Student: What is the target, and where does the binder sit?

Tutor: It is an Asp23/Gls24 family envelope stress response protein from Spiroplasma, possibly a single domain. The site spans a helix, neighbouring strands and loops, mixing hydrophobic and charged side chains. All structures here are computed models, and the binding outcomes are predicted from them rather than measured.

Student: The target sequence is: MEKDIIDTIKNTIYTIPGISSLANYTVDSYDISTDDVLKAVEISKFENIYKVKLHLVLINGVNIKDVLIEAQSRLKYELERNYSFKVNFIIDVVVDDLN

The starting minibinder, 89 residues long, is: MSFEEIVKEILKLIDKLSPEELVAVKLEAYEKTGYKIFYIPGLNYLAIAIALEEYASEEEIEAEFKRTLREHLERSLRRWRLRQRRRRQ

A model of the two together, with the target as the first chain:
């Protein structure tokens, strides 16, 4: 998994209001919150397109539509900027829990 | 009706209903039970639409939603069962 993609996700996600944490999709535990991007992200690449699926725990009671739009648009921008806009990123988000 | 029974019934319906119908069924379950995990499917449908609407057909978006919903429900059931075992202690 590319370290610069992981670092960009980590730095961007903590700036988005309404996100409680990343979600560990690899375990079935009572608390799935994690700081480990490797346990929260699924990445694939085909030609010049990266598909990123990011697992999140959101804060219950916020305007979640706004959180999803911001998360997906901000991550797409930051990742594509880091690749000089020569690579497309498709950002999918999965909400695994609410806090 | 119990949490487990509701989840199992919805799992049987995934291939029979449209995404909009499935979201409506989940919202009804949320309203009747208060379990947040039934509100989540509508959020995930929206997220998939945002991600894929310019890249994928409606059929592909529906398939991705249904796969995500099945995984969510099956995982939610496993997590629920863990919580029930702890409460017996």
């Amino acid at each position: 998994m590319e370290k610069d993609i992981i670092d960009t996700i980590k730095n961007t996600i903590y700036t988005i209001p309404g996100i409680s944490s990343l979600a560990n999709y690899t375990v079935d535990s009572y608390d799935i919150s994690t700081d480990d991007v490797l346990k929260a992200v699924e990445i694939s690449k085909f030609e010049n397109i990266y598909k990123v699926k990011l697992h999140l725990v959101l804060i219950n009671g916020v305007n979640i539509k706004d959180v999803l739009i911001e998360a997906q648009s901000r991550l797409k921008y930051e990742l594509e900027r880091n690749y000089s806009f020569k690579v497309n990123f498709i950002i999918d988000v999965v909400v695994d829990d609410l806090n | 009706m119990s949490f487990e029974e509701i989840v199992k019934e919805i799992l049987k319906l995934i291939d029979k209903l449209s995404p909009e119908e499935l979201v409506a069924v989940k919202l009804e379950a949320y309203e009747k039970t208060g379990y947040k995990i039934f509100y989540i499917p509508g959020l995930n449908y929206l997220a998939i639409a945002i991600a894929l609407e310019e890249y994928a057909s409606e059929e592909e978006i529906e398939a991705e939603f249904k796969r995500t919903l099945r995984e969510h429900l099956e995982r939610s059931l496993r997590r629920w069962r863990l919580r029930q075992r702890r409460r017996r202690q």

Each step is compared with the reference, the best design so far. What comes of editing the binder from L to I at position 46 and Y to R at position 55?

Tutor: The pair is predicted to be very harmful. Binder L46 lies against target K65 and L68, and Y55 against target I90; afterwards, no reliable pose emerges. Losing the aromatic ring may matter, but neither edit is isolated.

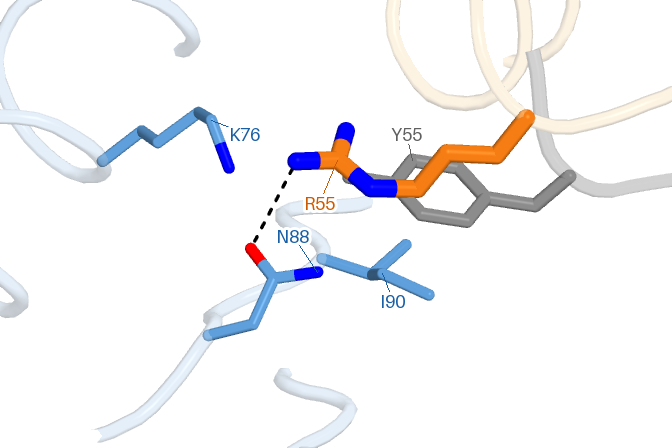
Y to R at position 55 with target K76, N88 and I90; old side chains are gray, new ones orange and target residues blue. These views use one predicted model apiece and draw its polar contacts as dashes; the text goes by what most predictions agree on, which may be fewer bonds.

Student: What about A to L at position 47 and R to K at position 67?

Tutor: The modelled interaction gets much weaker. Binder position 47 keeps target L68 and Q72 but trades V93 for I69 as the pose shifts, suggesting that leucine is too bulky for this strand position. Position 67 makes no lasting contact either way.

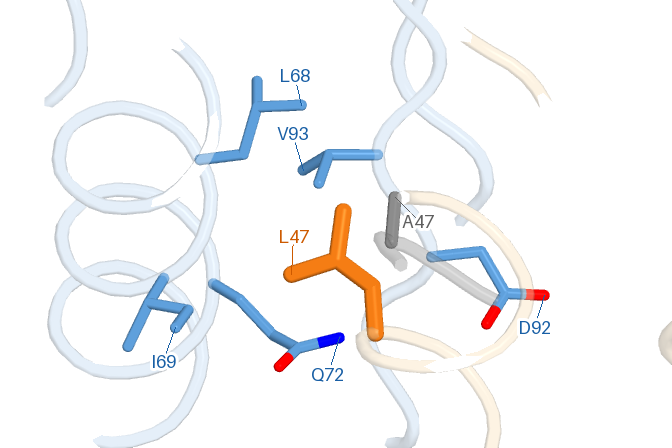
A to L at position 47, with target L68, I69, Q72, D92 and V93.

Student: And P to A at position 19 with H to L at position 72?

Tutor: This step is predicted to improve binding and becomes the reference. Binder H72 has no steady partner, whereas L72 rests on target V94 and D96, plausibly because leucine suits valine's nonpolar surface. The pose shifts, bringing binder Y35 onto target Q72 while K36 leaves target L98. Position 19 makes no steady contact, though it could contribute indirectly.

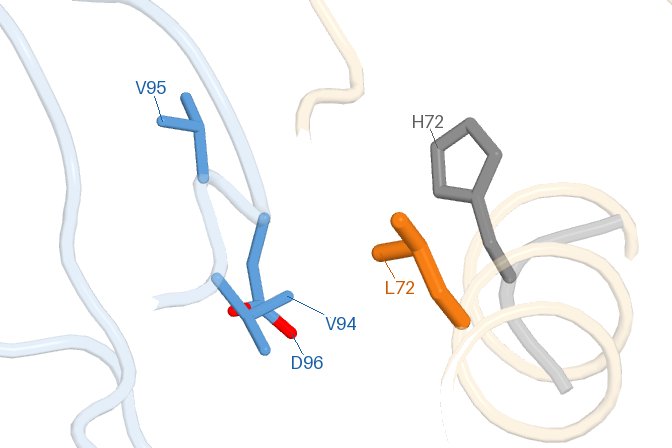
H to L at position 72, with target V94, V95 and D96.

Student: How do Y to H at position 35 and L to M at position 82 fare?

Tutor: They are predicted to diminish binding sharply. Binder H35 loses target Q72, perhaps because its smaller ring falls short. Binder L82 covers target D28, S29 and Y30, while M82, in a shifted pose, retains only D28.

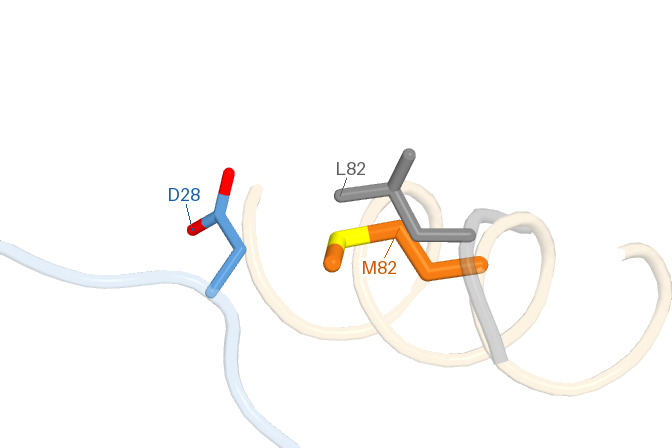
L to M at position 82, with target D28 and the old binder overlaid on the new pose.

Student: What follows from E to V at position 54 and R to K at position 78?

Tutor: A much weaker modelled interaction. Binder E54 forms a salt bridge with target K76, hydrogen-bonds to N88 and touches I90; valine does none of this, and the pose moves. Binder K78 preserves the salt bridge to target D28, so the lost glutamate is the likelier cause.

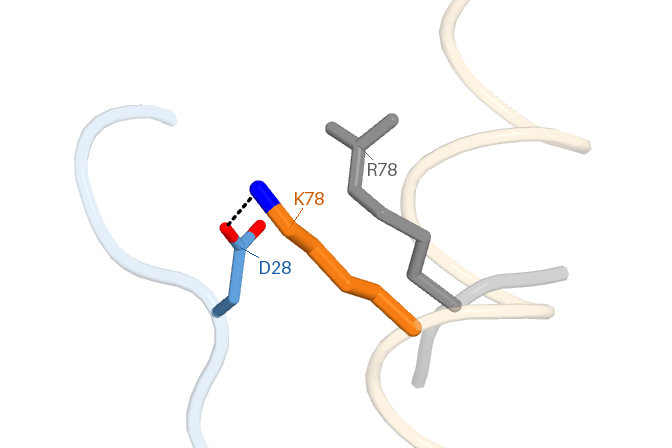
R to K at position 78, beside target D28.

Student: What about I to V at position 48 and E to N at position 53?

Tutor: These are predicted to boost binding, and both enter the reference. Binder position 48 only grazes target V93 before and after, and position 53 has no steady partner, so their own contacts don't explain the gain. Elsewhere, binder Y35 adds target I69 and S73 and binder A49 adds target V93, while some other contacts lapse.

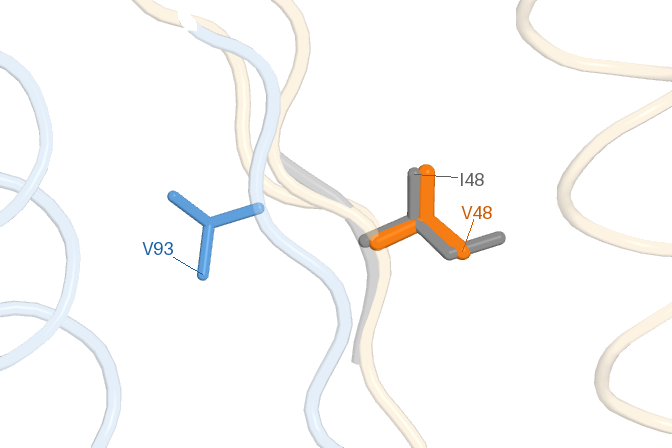
I to V at position 48, beside target V93.

Student: And L to E at position 46 with A to E at position 51?

Tutor: Binding is predicted to be severely impaired. In the reference, binder L46 brushes target V95 and D96, and A51 makes a backbone hydrogen bond to target D92. The variant cannot be placed reliably. A larger residue at 51 may disturb the pairing of binder and target strands.

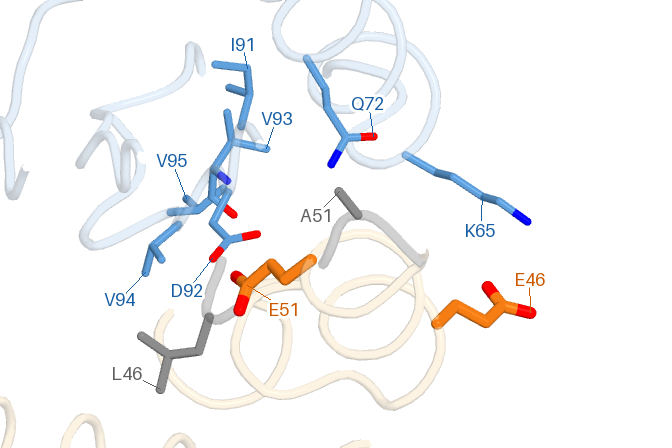
A to E at position 51 and L to E at position 46, with target K65, Q72 and I91 through V95.

Student: How about Y to L at position 45 and A to K at position 51?

Tutor: The modelled interaction weakens greatly. Binder L45 keeps target L98 but loses tyrosine's contact with D97. Binder K51 retains the backbone bond and reaches target I90, yet nearby A49 loses its packing against target V93 and its bond to Q72. Again, bulk may unsettle the strand.

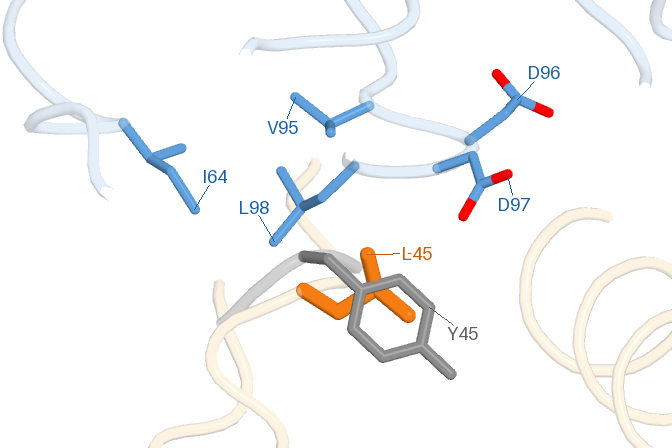
Y to L at position 45, with target I64 and V95 through L98.

Student: What do I to F at position 37 and R to H at position 75 do?

Tutor: They are predicted to be very harmful. Binder I37 nestles against target K65, L68 and I69, all lost with phenylalanine as the pose shifts. Binder R75 touches target Y25, hydrogen-bonds to H55 and forms a salt bridge with D96; the shorter, mostly neutral histidine engages target D28 instead. Either loss could be responsible.

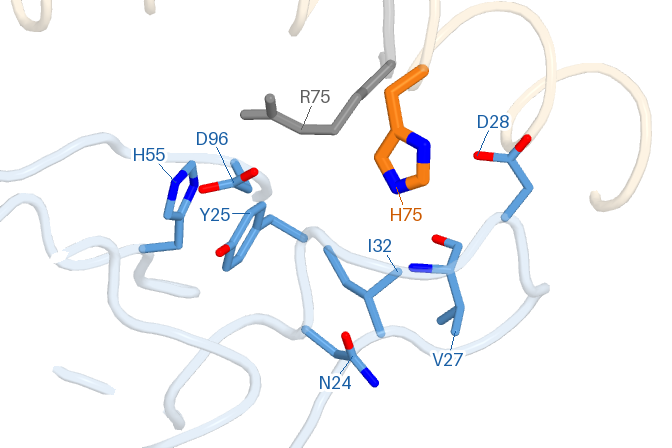
R to H at position 75, with target residues including Y25, D28, H55 and D96.

Student: And E to Y at position 54 with E to S at position 71?

Tutor: Predicted binding is greatly diminished. Binder S71 removes a possible repulsion from target E42, but Y54 loses target K76, N88 and I90, and the pose shifts. A ring apparently cannot replace the carboxylate.

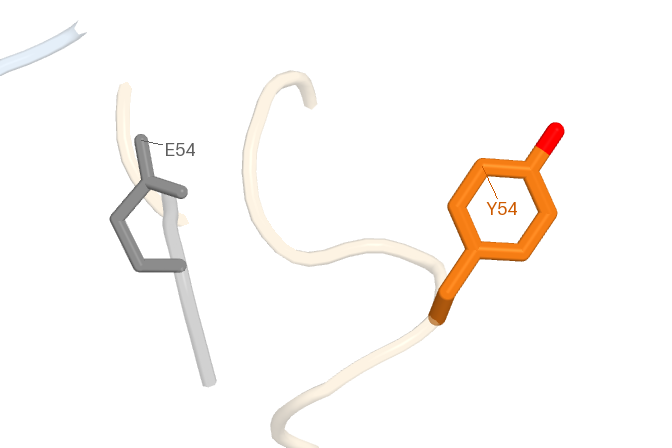
E to Y at position 54, with the old binder overlaid on the new pose.

Student: What about Y to F at position 35 and R to Q at position 79?

Tutor: The modelled interaction gets far weaker. Binder F35 keeps target Q72 but loses I69 and S73, suggesting a role for tyrosine's hydroxyl. Binder Q79 bonds to the backbone of target S29, giving up arginine's reach to I32 and the D96 backbone.

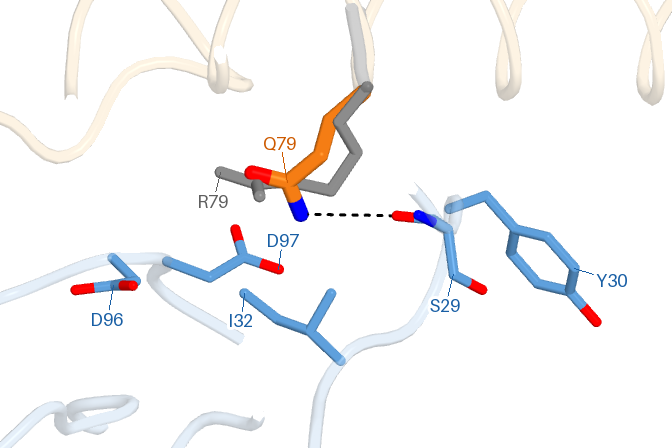
R to Q at position 79, with target S29, Y30, I32, D96 and D97.

Student: How do E to Q at position 54 and E to D at position 71 fare?

Tutor: This step is predicted to impair binding heavily. Binder D71 no longer sits close to target E42, while Q54 loses every glutamate contact. Glutamine has nearly the same shape but is neutral, which points to the charge pairing with target K76.

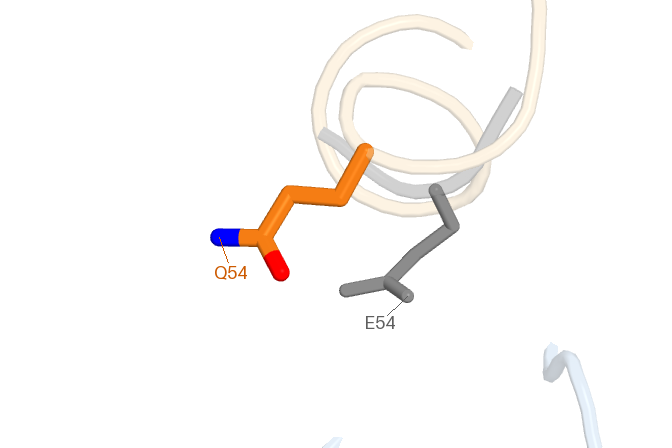
E to Q at position 54, with the old binder overlaid on the new pose.

Student: And L to G at position 46 with E to D at position 64?

Tutor: Together they are predicted to be very harmful. Binder E64 forms salt bridges with target K51 and K53, but the shorter aspartate reaches only K53. Binder G46 skims target D97 instead of V95 and D96, and may loosen the loop, since neighbouring Y45 loses target D97 and L98.

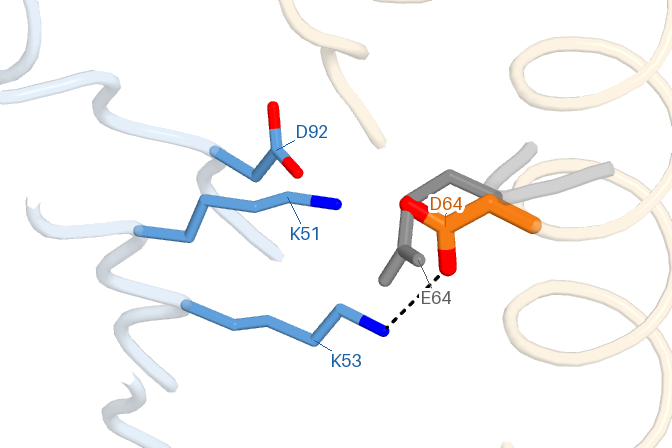
E to D at position 64, with target K51, K53 and D92.

Student: What comes of E to M at position 54 and R to N at position 75?

Tutor: The modelled interaction becomes much weaker, with no dependable pose. Both replacements are neutral, so losing the salt bridges to target K76 and D96 is a plausible cause.

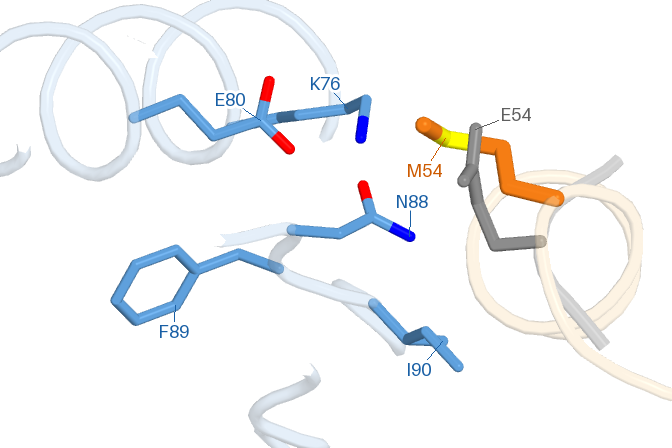
E to M at position 54, overlaid on the earlier pose, with target K76, E80, N88, F89 and I90.

Student: How about Y to H at position 35 and Y to N at position 55?

Tutor: They are predicted to diminish binding greatly. Binder H35 holds only target Q72. Binder Y55 lies against target K51, I90 and D92 and hydrogen-bonds to D92, whereas asparagine merely grazes target I49. Neighbouring E54 also loses its salt bridge. The smaller side chains probably cover too little surface.

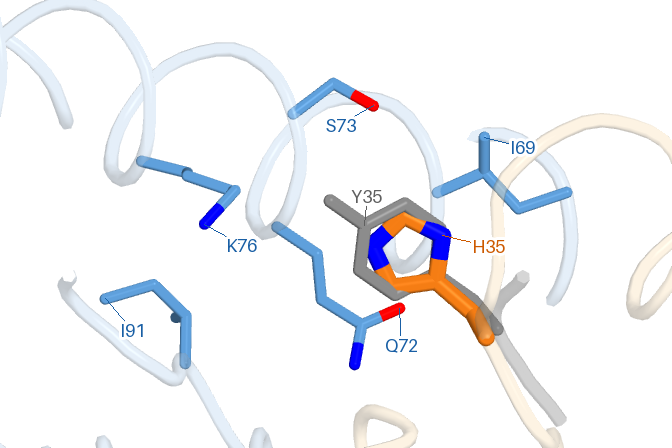
Y to H at position 35, with target I69, Q72, S73, K76 and I91.

Student: And A to Y at position 47 with T to Q at position 68?

Tutor: The pair is predicted to impair binding severely. Binder Y47 keeps target V95 and adds I64 and L68, while Q68 moves its hydrogen bond from target K53 to D92. However, binder A49 loses its packing against target L68 and V93, so the large ring may gain contacts by displacing a neighbour.

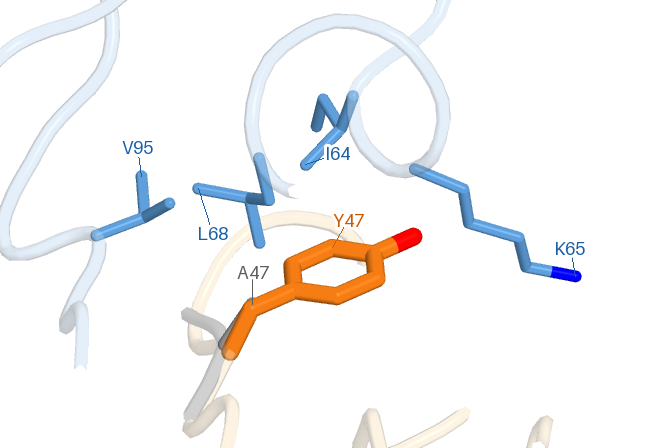
A to Y at position 47, with target I64, K65, L68 and V95.

Student: Which design is best overall?

Tutor: The reference from the sixth step, whose modelled interaction is much stronger than the start's. It carries A19, V48, N53 and L72, and reads: MSFEEIVKEILKLIDKLSAEELVAVKLEAYEKTGYKIFYIPGLNYLAVAIALNEYASEEEIEAEFKRTLRELLERSLRRWRLRQRRRRQ

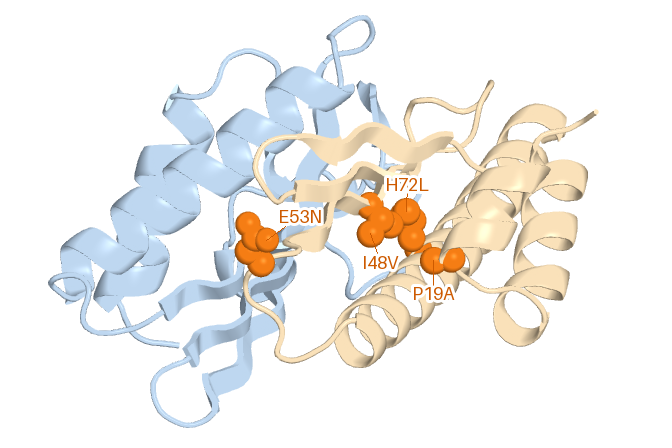
The final complex, with the target pale blue, the binder pale orange and side chains differing from the start as orange spheres.

Student: What does this target want from a binder?

Tutor: The predictions favor a strand with small side chains, binder A47, A49 and A51, whose backbone bonds to target V95, V93 and D92. Around it, they favor binder Y35 and I37 against the target helix, Y55 over target I90, and nonpolar L72 on target V94.

They also favor long, complementary charged side chains: binder E54 for target K76, E64 for target K51 and K53, and R75 for target D96.

Because the edits come in pairs, individual roles remain inferences. Still, the predictions argue against enlarging binder positions 47 and 51, trimming the interface tyrosines, and neutralizing or shortening those salt-bridge partners.